Engineer: The target is an RNA polymerase subunit H/Rpb5 C-terminal domain-containing protein from unclassified Candidatus Micrarchaeota: MSEKNSEPTVHILVPKMEVASATDVEALCSKHGISIENLPRIRVTDHALIPIGPKVGDIIKVFRQSPTTGDESLYYRLVVE

The starting binder is an antibody Fv: VH: QVQLVQSGAEVKKPGSSVKVSCKASGGSISDGYISWVRQAPGQGLEWMGWIIPASGTTNYAQKFQGRVIITADESSNTAYMELNSLKSEDTAVYYCAKREIRFNPRIAFIRISERIIWGQGTMVTVSS VL: DIVLTQTPLSLPVSLGDQASISCRSSQSLLSPFGSYRLHWYLQKPGQSPKLLIYKASNRASGVPDRFSGSGSGTDFTLKISRVEAEDLGVYFCSQIDSDFRWTFGAGTKLELK

The two are predicted to dock like this:
């Protein structure tokens, strides 16, 4: 729970993030044709990454779901300086 | 909006094979994956396997591994399920079911729909 | 593969009764997205299954509010507050895992006494 949300939004959740495994990266590239160089970036200093502690070059999986449809969304970010 | 129309009922002899088709309209079969599920008379549902038509990748339930072949033809917008070495126990209604996956490579984004679209079912009867 | 165990397998009711159906899974259905991948379907004779409840507790579009789902972890329940004639049929719980492998409970036949 974020302190910014103390008054109105009990339901704002920080999405789950984790470092992608080698298997995850292989699946991303082979199943979906994504090149690692084209991944959107996230800085290693980003506050969301503090609990994870990743290194530059790691790929982060971000898990979200739609509050209205339940659709699951999976995003990938490349950790950079 | 997306509809799945399956091929008609079939009567087969033991030891033969059946190939059931599942044609999509109102959307592409390549926008997700197609599962095949069967139901014997008066019994529950059994998942047989799926295909991701865009890549041709398949995954089969262990019970059907070696007997089922799931394929897709993007040009005809049709998925197929072939079951070999038929036995009387294979008498069932066979359903295809589609689940949408939306993919945006520019932002490395994958969305998996919770909605499943079912075909009308295909009765396959295996009798001597 | 994940096993789903439904009880009861047959549930005779009178119209207007409350009905309750249980589904237990062999392992937790909590997804990486923070929800439970447990879904409920109703199948009427001669028809394909129709989604009632997704992710344990969310009613699908057009589903009356007399249907409710609850539960967490491995134990899930579908309740019908007042059974109507259109509710008769076979109820299945189902789950699809992260590899899209799909398993079903054996079904519960809701039928008139």
């Amino acid at each position: 729970m974020s302190e910014k949300n103390s008054e109105p939004t009990v339901h704002i959740l920080v999405p789950k993030m984790e470092v992608a495994s080698a298997t995850d990266v292989e699946a991303l590239c082979s199943k979906h044709g994504i090149s690692i160089e084209n991944l959107p970036r996230i800085r290693v200093t980003d506050h969301a990454l503090i609990p994870i502690g990743p290194k530059v070059g790691d790929i982060i999986k971000v898990f979200r779901q739609s509050p209205t449809t339940g659709d699951e969304s999976l995003y990938y970010r490349l950790v950079v300086e | 909006q997306v509809q799945l129309v399956q091929s008609g009922a079939e009567v087969k002899k033991p030891g033969s094979s059946v190939k059931v088709s599942c044609k999509a309209s109102g959307g592409s079969i390549s926008d997700g994956y197609i599962s095949w599920v069967r139901q014997a008379p008066g019994q529950g549902l059994e998942w047989m396997g799926w295909i991701i038509p865009a890549s041709g990748t398949t995954n089969y339930a262990q019970k059907f591994q070696g007997r089922v072949i799931i394929t897709a033809d993007e040009s005809s917008n049709t998925a197929y399920m072939e079951l070999n070495s038929l036995k009387s126990e294979d008498t069932a209604v066979y359903y295809c079911a589609k689940r949408e996956i939306r993919f945006n490579p520019r932002i490395a984004f994958i969305r998996i729909s919770e909605r499943i679209i079912w075909g009308q079912g295909t009765m396959v009867t295996v009798s001597s | 593969d994940i096993v789903l165990t439904q009880t009861p397998l047959s549930l005779p009711v009178s119209l207007g009764d409350q009905a309750s159906i249980s589904c237990r899974s062999s392992q937790s259905l909590l997804s990486p997205f923070g929800s439970y991948r447990l879904h409920w379907y109703l199948q009427k004779p001669g028809q394909s299954p129709k989604l009632l409840i997704y992710k344990a507790s969310n009613r699908a579009s057009g589903v009356p509010d007399r249907f409710s789902g609850s539960g967490s972890g491995t134990d899930f329940t579908l309740k019908i507050s007042r059974v109507e004639a259109e509710d008769l049929g076979v109820y299945f719980c189902s789950q699809i895992d992260s590899d899209f492998r799909w398993t079903f409970g054996a079904g519960t036949k809701l039928e008139l006494k």

Where do they meet?

Analyst: Mainly along the target's strand residues E72 to Y76, which pair backbone to backbone with CDR-H3. The heavy chain also touches H32 and I34, while the light chain covers F63 to Q65 and forms salt bridges to E72. Binder residues carry H: or L:, target residues have no prefix, and numbering is sequential along each chain. All structures and binding outcomes here are computer predictions, not measurements.

Engineer: How does H:I110P affect binding?

Analyst: Predicted binding goes down. The CDR-H3 isoleucine packs against H32 and forms a backbone hydrogen bond with L74, whereas the mutant has no reliable pose. Proline lacks a backbone NH, so it probably disrupts the strand pairing.

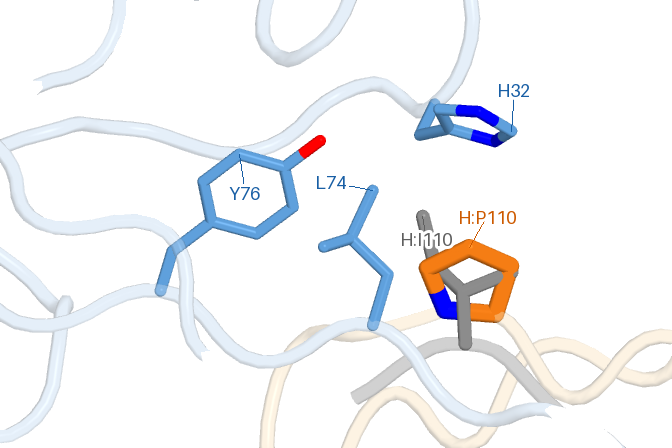
H:I110P near H32, L74 and Y76, with the old side chain gray, the new one orange and target residues blue. These views use one predicted model apiece and draw its polar contacts as dashes; only those that persist from model to model count as bonds in the text.

Engineer: Does H:I107F strengthen or weaken binding?

Analyst: It is predicted to strengthen it, making this the incumbent. The isoleucine only grazes P40 and R77, while the phenylalanine's backbone hydrogen-bonds to R77. Nearby, H:F103 gains L28, H:A108 trades packing on Y76 for P40, H:I110 picks up Y76, and H:F109 loses its packing on S73. The benefit may come from CDR-H3 settling differently.

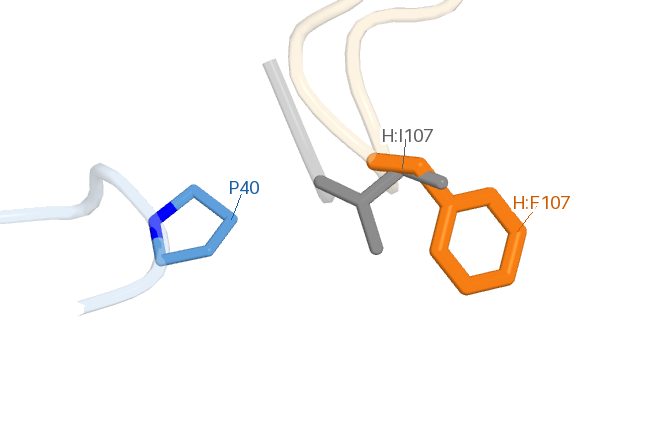
H:I107F beside P40.

Engineer: Does L:S35R improve on the incumbent?

Analyst: No, predicted binding declines. This CDR-L1 serine hydrogen-bonds to Q65, and with arginine no pose is trustworthy. A long, charged side chain may not fit where a small hydroxyl does.

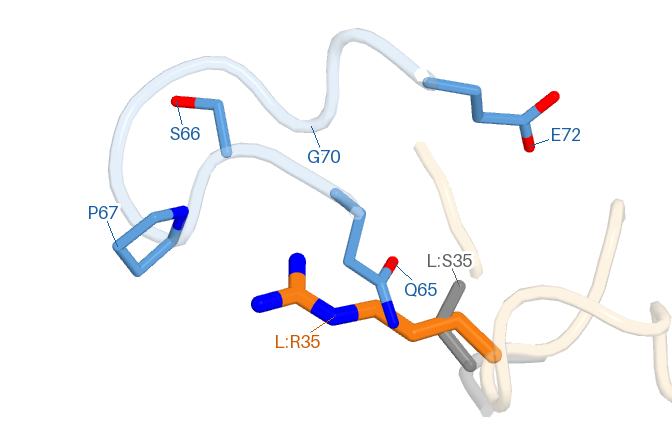
L:S35R with Q65, S66, P67, G70 and E72.

Engineer: Is binding lost with H:I110F?

Analyst: No, it is predicted to be preserved, and the incumbent stays. Phenylalanine keeps the L74 backbone bond and Y76 packing and adds packing on H32 and L74, while H:R111 loses D71. The position seems to accept either hydrophobic side chain, provided the backbone can pair.

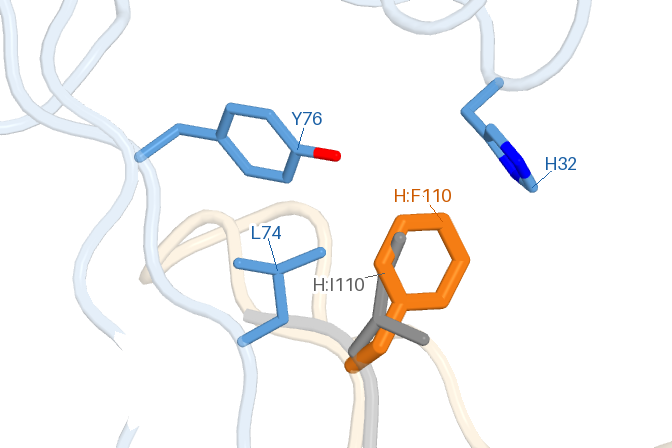
H:I110F with H32, L74 and Y76.

Engineer: Could L:F33A weaken the interaction?

Analyst: Yes, the predicted loss is large. This CDR-L1 phenylalanine lies across F63, R64, Q65, E72 and S73, with a backbone bond to Q65. The alanine mutant has no dependable pose, which suggests that the ring anchors the light chain across both strands.

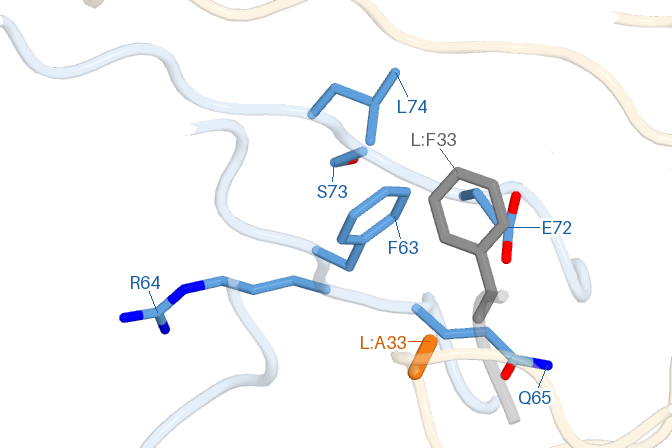
L:F33A with F63, R64, Q65, E72, S73 and L74.

Engineer: H:E114N would impair recognition. True?

Analyst: Not true; predicted recognition improves, and this becomes the incumbent. The CDR-H3 glutamate sits close to E72, a like charge. Asparagine keeps the G70 packing and the backbone bond to D71, and adds a hydrogen bond to the T69 backbone. Both the new bond and the relief of repulsion plausibly help.

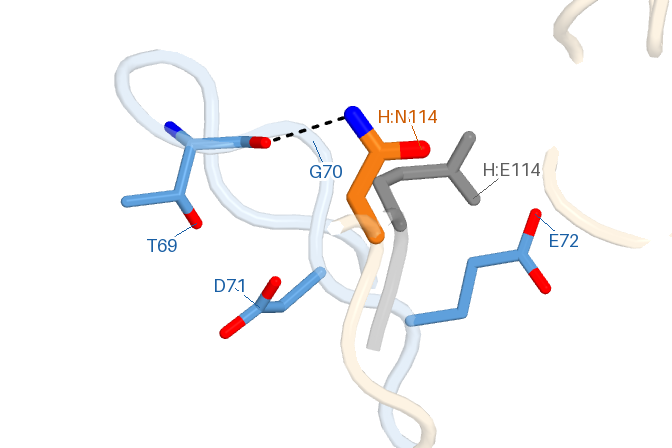
H:E114N with T69, G70, D71 and E72.

Engineer: What does H:F103V do to binding?

Analyst: Predicted binding goes up, so the edit is carried forward. Valine gives up the phenylalanine's contact with L28 but retains H32 and I34. H:I101 now packs on H32, while in CDR-H2, H:I52 packs on K31 and H:S55 bonds to its backbone. The smaller residue may let the heavy chain settle against this helix, outweighing the loss of H:I110's Y76 contact, L:F33's Q65 bond and L:Y54's T69 contact.

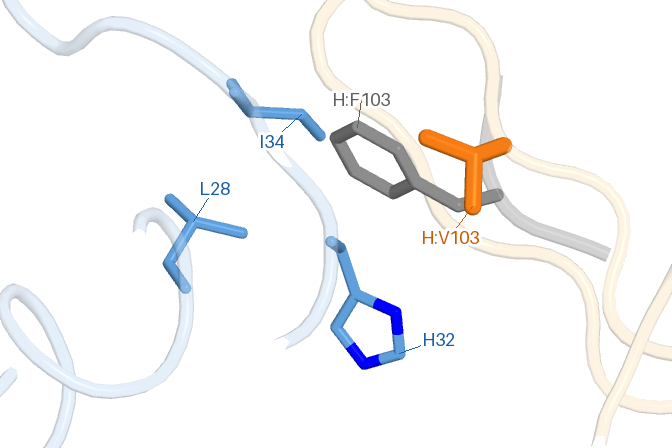
H:F103V with L28, H32 and I34.

Engineer: Is binding stronger or weaker with H:S113T?

Analyst: Neither; predicted binding stays about the same, and the edit is not kept. The CDR-H3 serine hardly reaches D71, whereas threonine hydrogen-bonds to it. H:R111 also gains a bond to S73 and L:K55 packs on E72, but H:N114 loses G70. Extra hydrogen bonds need not bring a net gain, perhaps because they replace bonds to water.

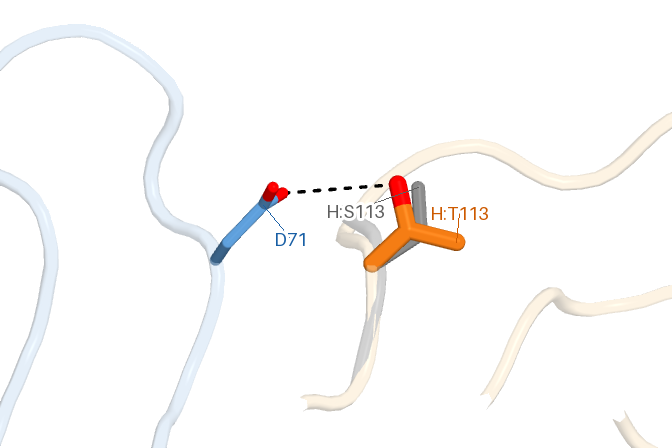
H:S113T beside D71.

Engineer: Compared with the incumbent, does H:F109R bind better?

Analyst: Yes, predicted binding improves, and it takes over as incumbent. In this CDR-H3 position, phenylalanine only packs on Y75. Arginine keeps that packing and hydrogen-bonds to both S73 and Y75, so its long stem and polar tip seem suited to these hydroxyl-bearing residues. H:A108 also regains packing on Y76, and L:F33 reaches L74.

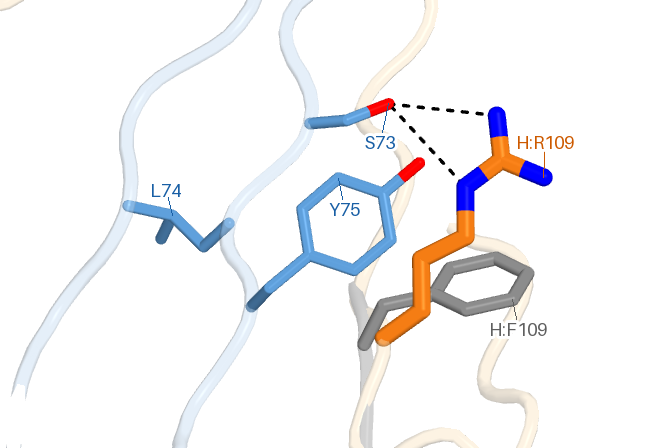
H:F109R with S73, L74 and Y75.

Engineer: Is binding lost with H:I110P on this incumbent?

Analyst: Yes, predicted binding falls sharply. The isoleucine now packs on H32 and I34 as well as pairing with L74, and proline again leaves no credible pose. The gains elsewhere apparently cannot make up for an interrupted strand.

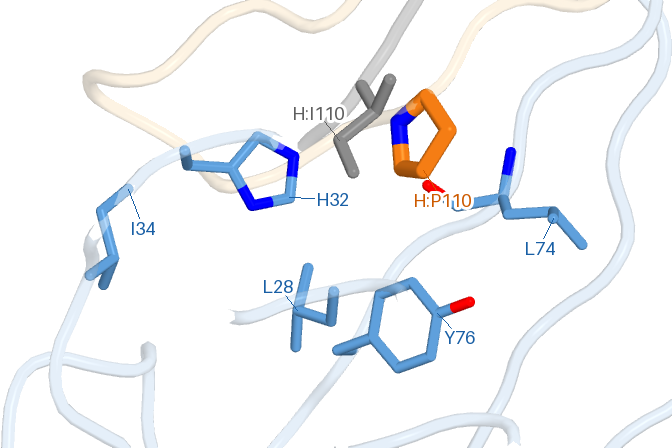
H:I110P with L28, H32, I34, L74 and Y76.

Engineer: Could H:I112Y weaken the interaction?

Analyst: Unlikely; predicted binding stays similar, so the incumbent stands. Both residues pair with the E72 backbone from CDR-H3. Tyrosine adds packing on E72, and L:S35 bonds to that glutamate, but L:R37 loses its salt bridge, H:N114 its G70 packing and L:F33 its Q65 packing. The changes appear to cancel.

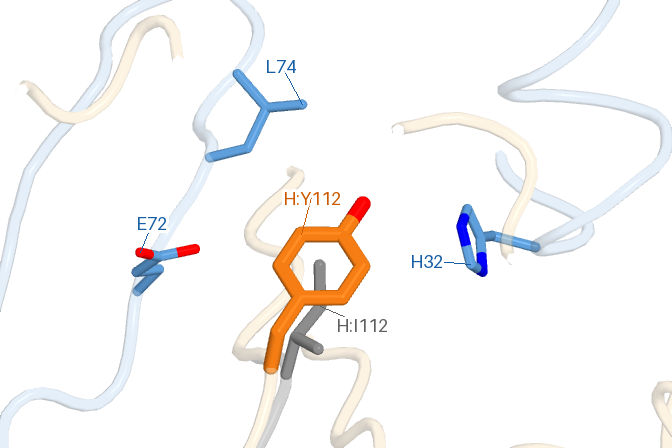
H:I112Y with H32, E72 and L74.

Engineer: L:P32S would impair recognition. True?

Analyst: Not true; predicted recognition holds steady, and the incumbent is unchanged. Serine keeps this CDR-L1 proline's contact with F63 and adds K16. L:F33 recovers its backbone bond to Q65, while L:R37 loses its salt bridge to E72. The proline ring seems dispensable.

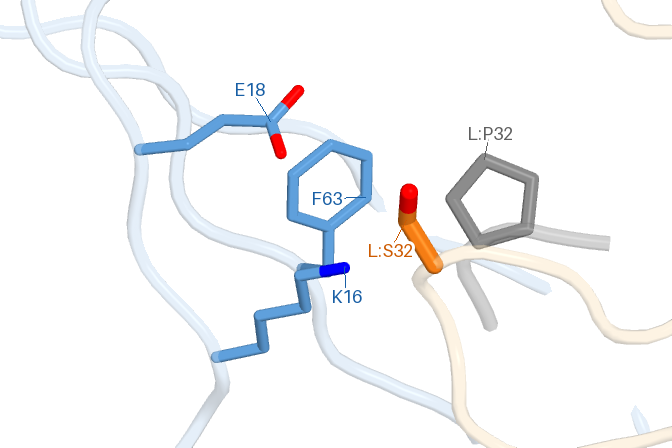
L:P32S with K16, E18 and F63.

Engineer: How is binding affected by H:N114Y?

Analyst: It goes down in the prediction. Tyrosine only brushes T69, G70 and D71, giving up both of asparagine's hydrogen bonds. Despite a few new contacts elsewhere, H:W50 and H:S55 lose K31, and H:R109 loses its bond to Y75. Removing the original negative charge is apparently not enough, as this turn seems to favor a compact polar partner.

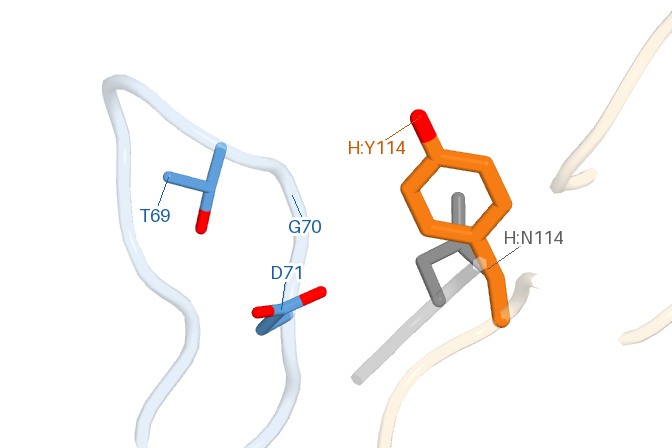
H:N114Y with T69, G70 and D71.

Engineer: Does L:S31G strengthen or weaken binding?

Analyst: It is predicted to weaken it. Neither residue has a stable target contact, so the effect looks indirect. L:F33 gains its Q65 bond, but H:S55 loses its K31 bond and L:K55 its packing on Q65. Glycine may loosen CDR-L1, though the contacts do not establish that.

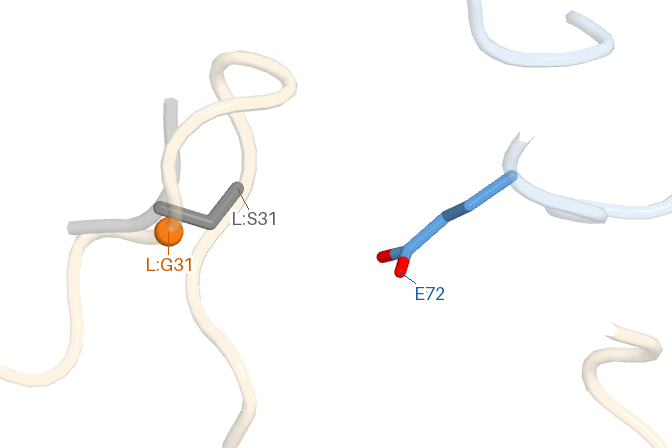
L:S31G near E72.

Engineer: Is H:I101T an improvement on the incumbent?

Analyst: No, predicted binding declines. The CDR-H3 isoleucine packs on H32, whereas threonine makes no lasting contact. H:V103 also loses H32, and H:S55 its bond to K31. A shorter, more polar side chain probably undermines the hydrophobic cluster around the histidine.

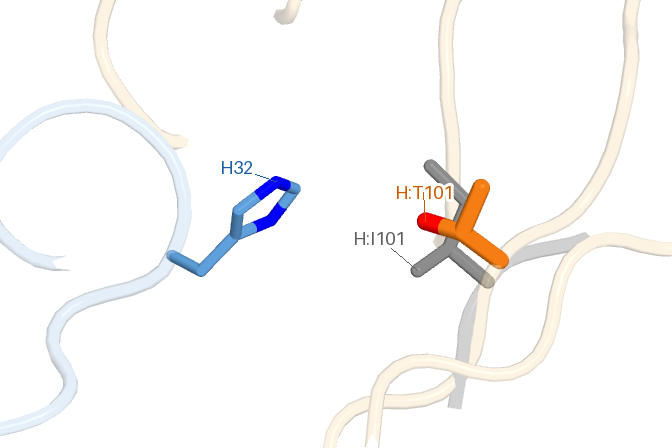
H:I101T beside H32.

Engineer: Is binding lost with L:P32T?

Analyst: Yes, predicted binding drops. Threonine still touches F63 and L:F33 gains its Q65 bond, but H:W50 loses K31 and L:K55 its packing on Q65. Since serine is tolerated, threonine's branching may be the trouble, but the local contacts leave this unexplained.

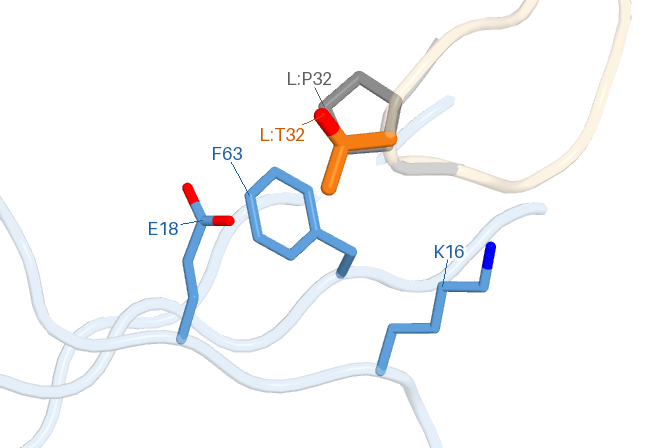
L:P32T with K16, E18 and F63.

Engineer: Which design is best overall?

Analyst: H:F103V+H:I107F+H:F109R+H:E114N, with a confidently modelled interface and far better predicted binding than the start: VH: QVQLVQSGAEVKKPGSSVKVSCKASGGSISDGYISWVRQAPGQGLEWMGWIIPASGTTNYAQKFQGRVIITADESSNTAYMELNSLKSEDTAVYYCAKREIRVNPRFARIRISNRIIWGQGTMVTVSS VL: DIVLTQTPLSLPVSLGDQASISCRSSQSLLSPFGSYRLHWYLQKPGQSPKLLIYKASNRASGVPDRFSGSGSGTDFTLKISRVEAEDLGVYFCSQIDSDFRWTFGAGTKLELK

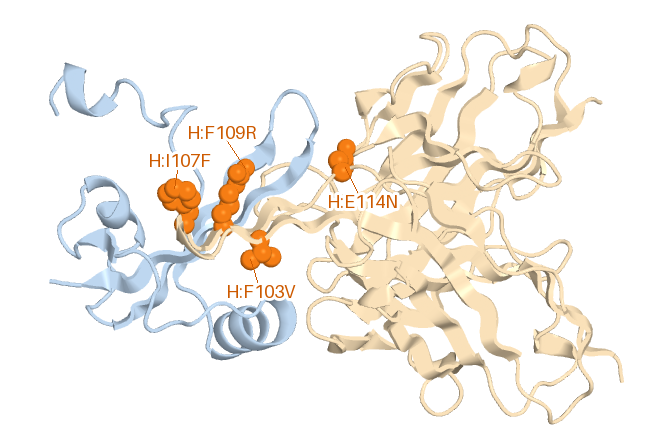
The final complex, with the target pale blue, the binder pale orange and side chains that differ from the start as orange spheres.

Engineer: What does this target want from a binder?

Analyst: The predictions favor a CDR-H3 that pairs with the target strand through the backbones of H:A108, H:I110 and H:I112, extended by H:F107's bond to R77. Along it, they favor arginine at H:109 for S73 and Y75, and a compact, neutral hydrogen bonder at H:114. Around H32 and I34 they favor hydrophobic residues: isoleucine at H:101, valine over phenylalanine at H:103, and isoleucine or phenylalanine at H:110.

On the light chain, they favor the aromatic L:F33 and the small, polar L:S35, with L:R37 and L:K55 pairing with E72 in the final model. They disfavor proline at H:110, glutamate or tyrosine at H:114, threonine at H:101 or L:32, glycine at L:31, alanine at L:33 and arginine at L:35.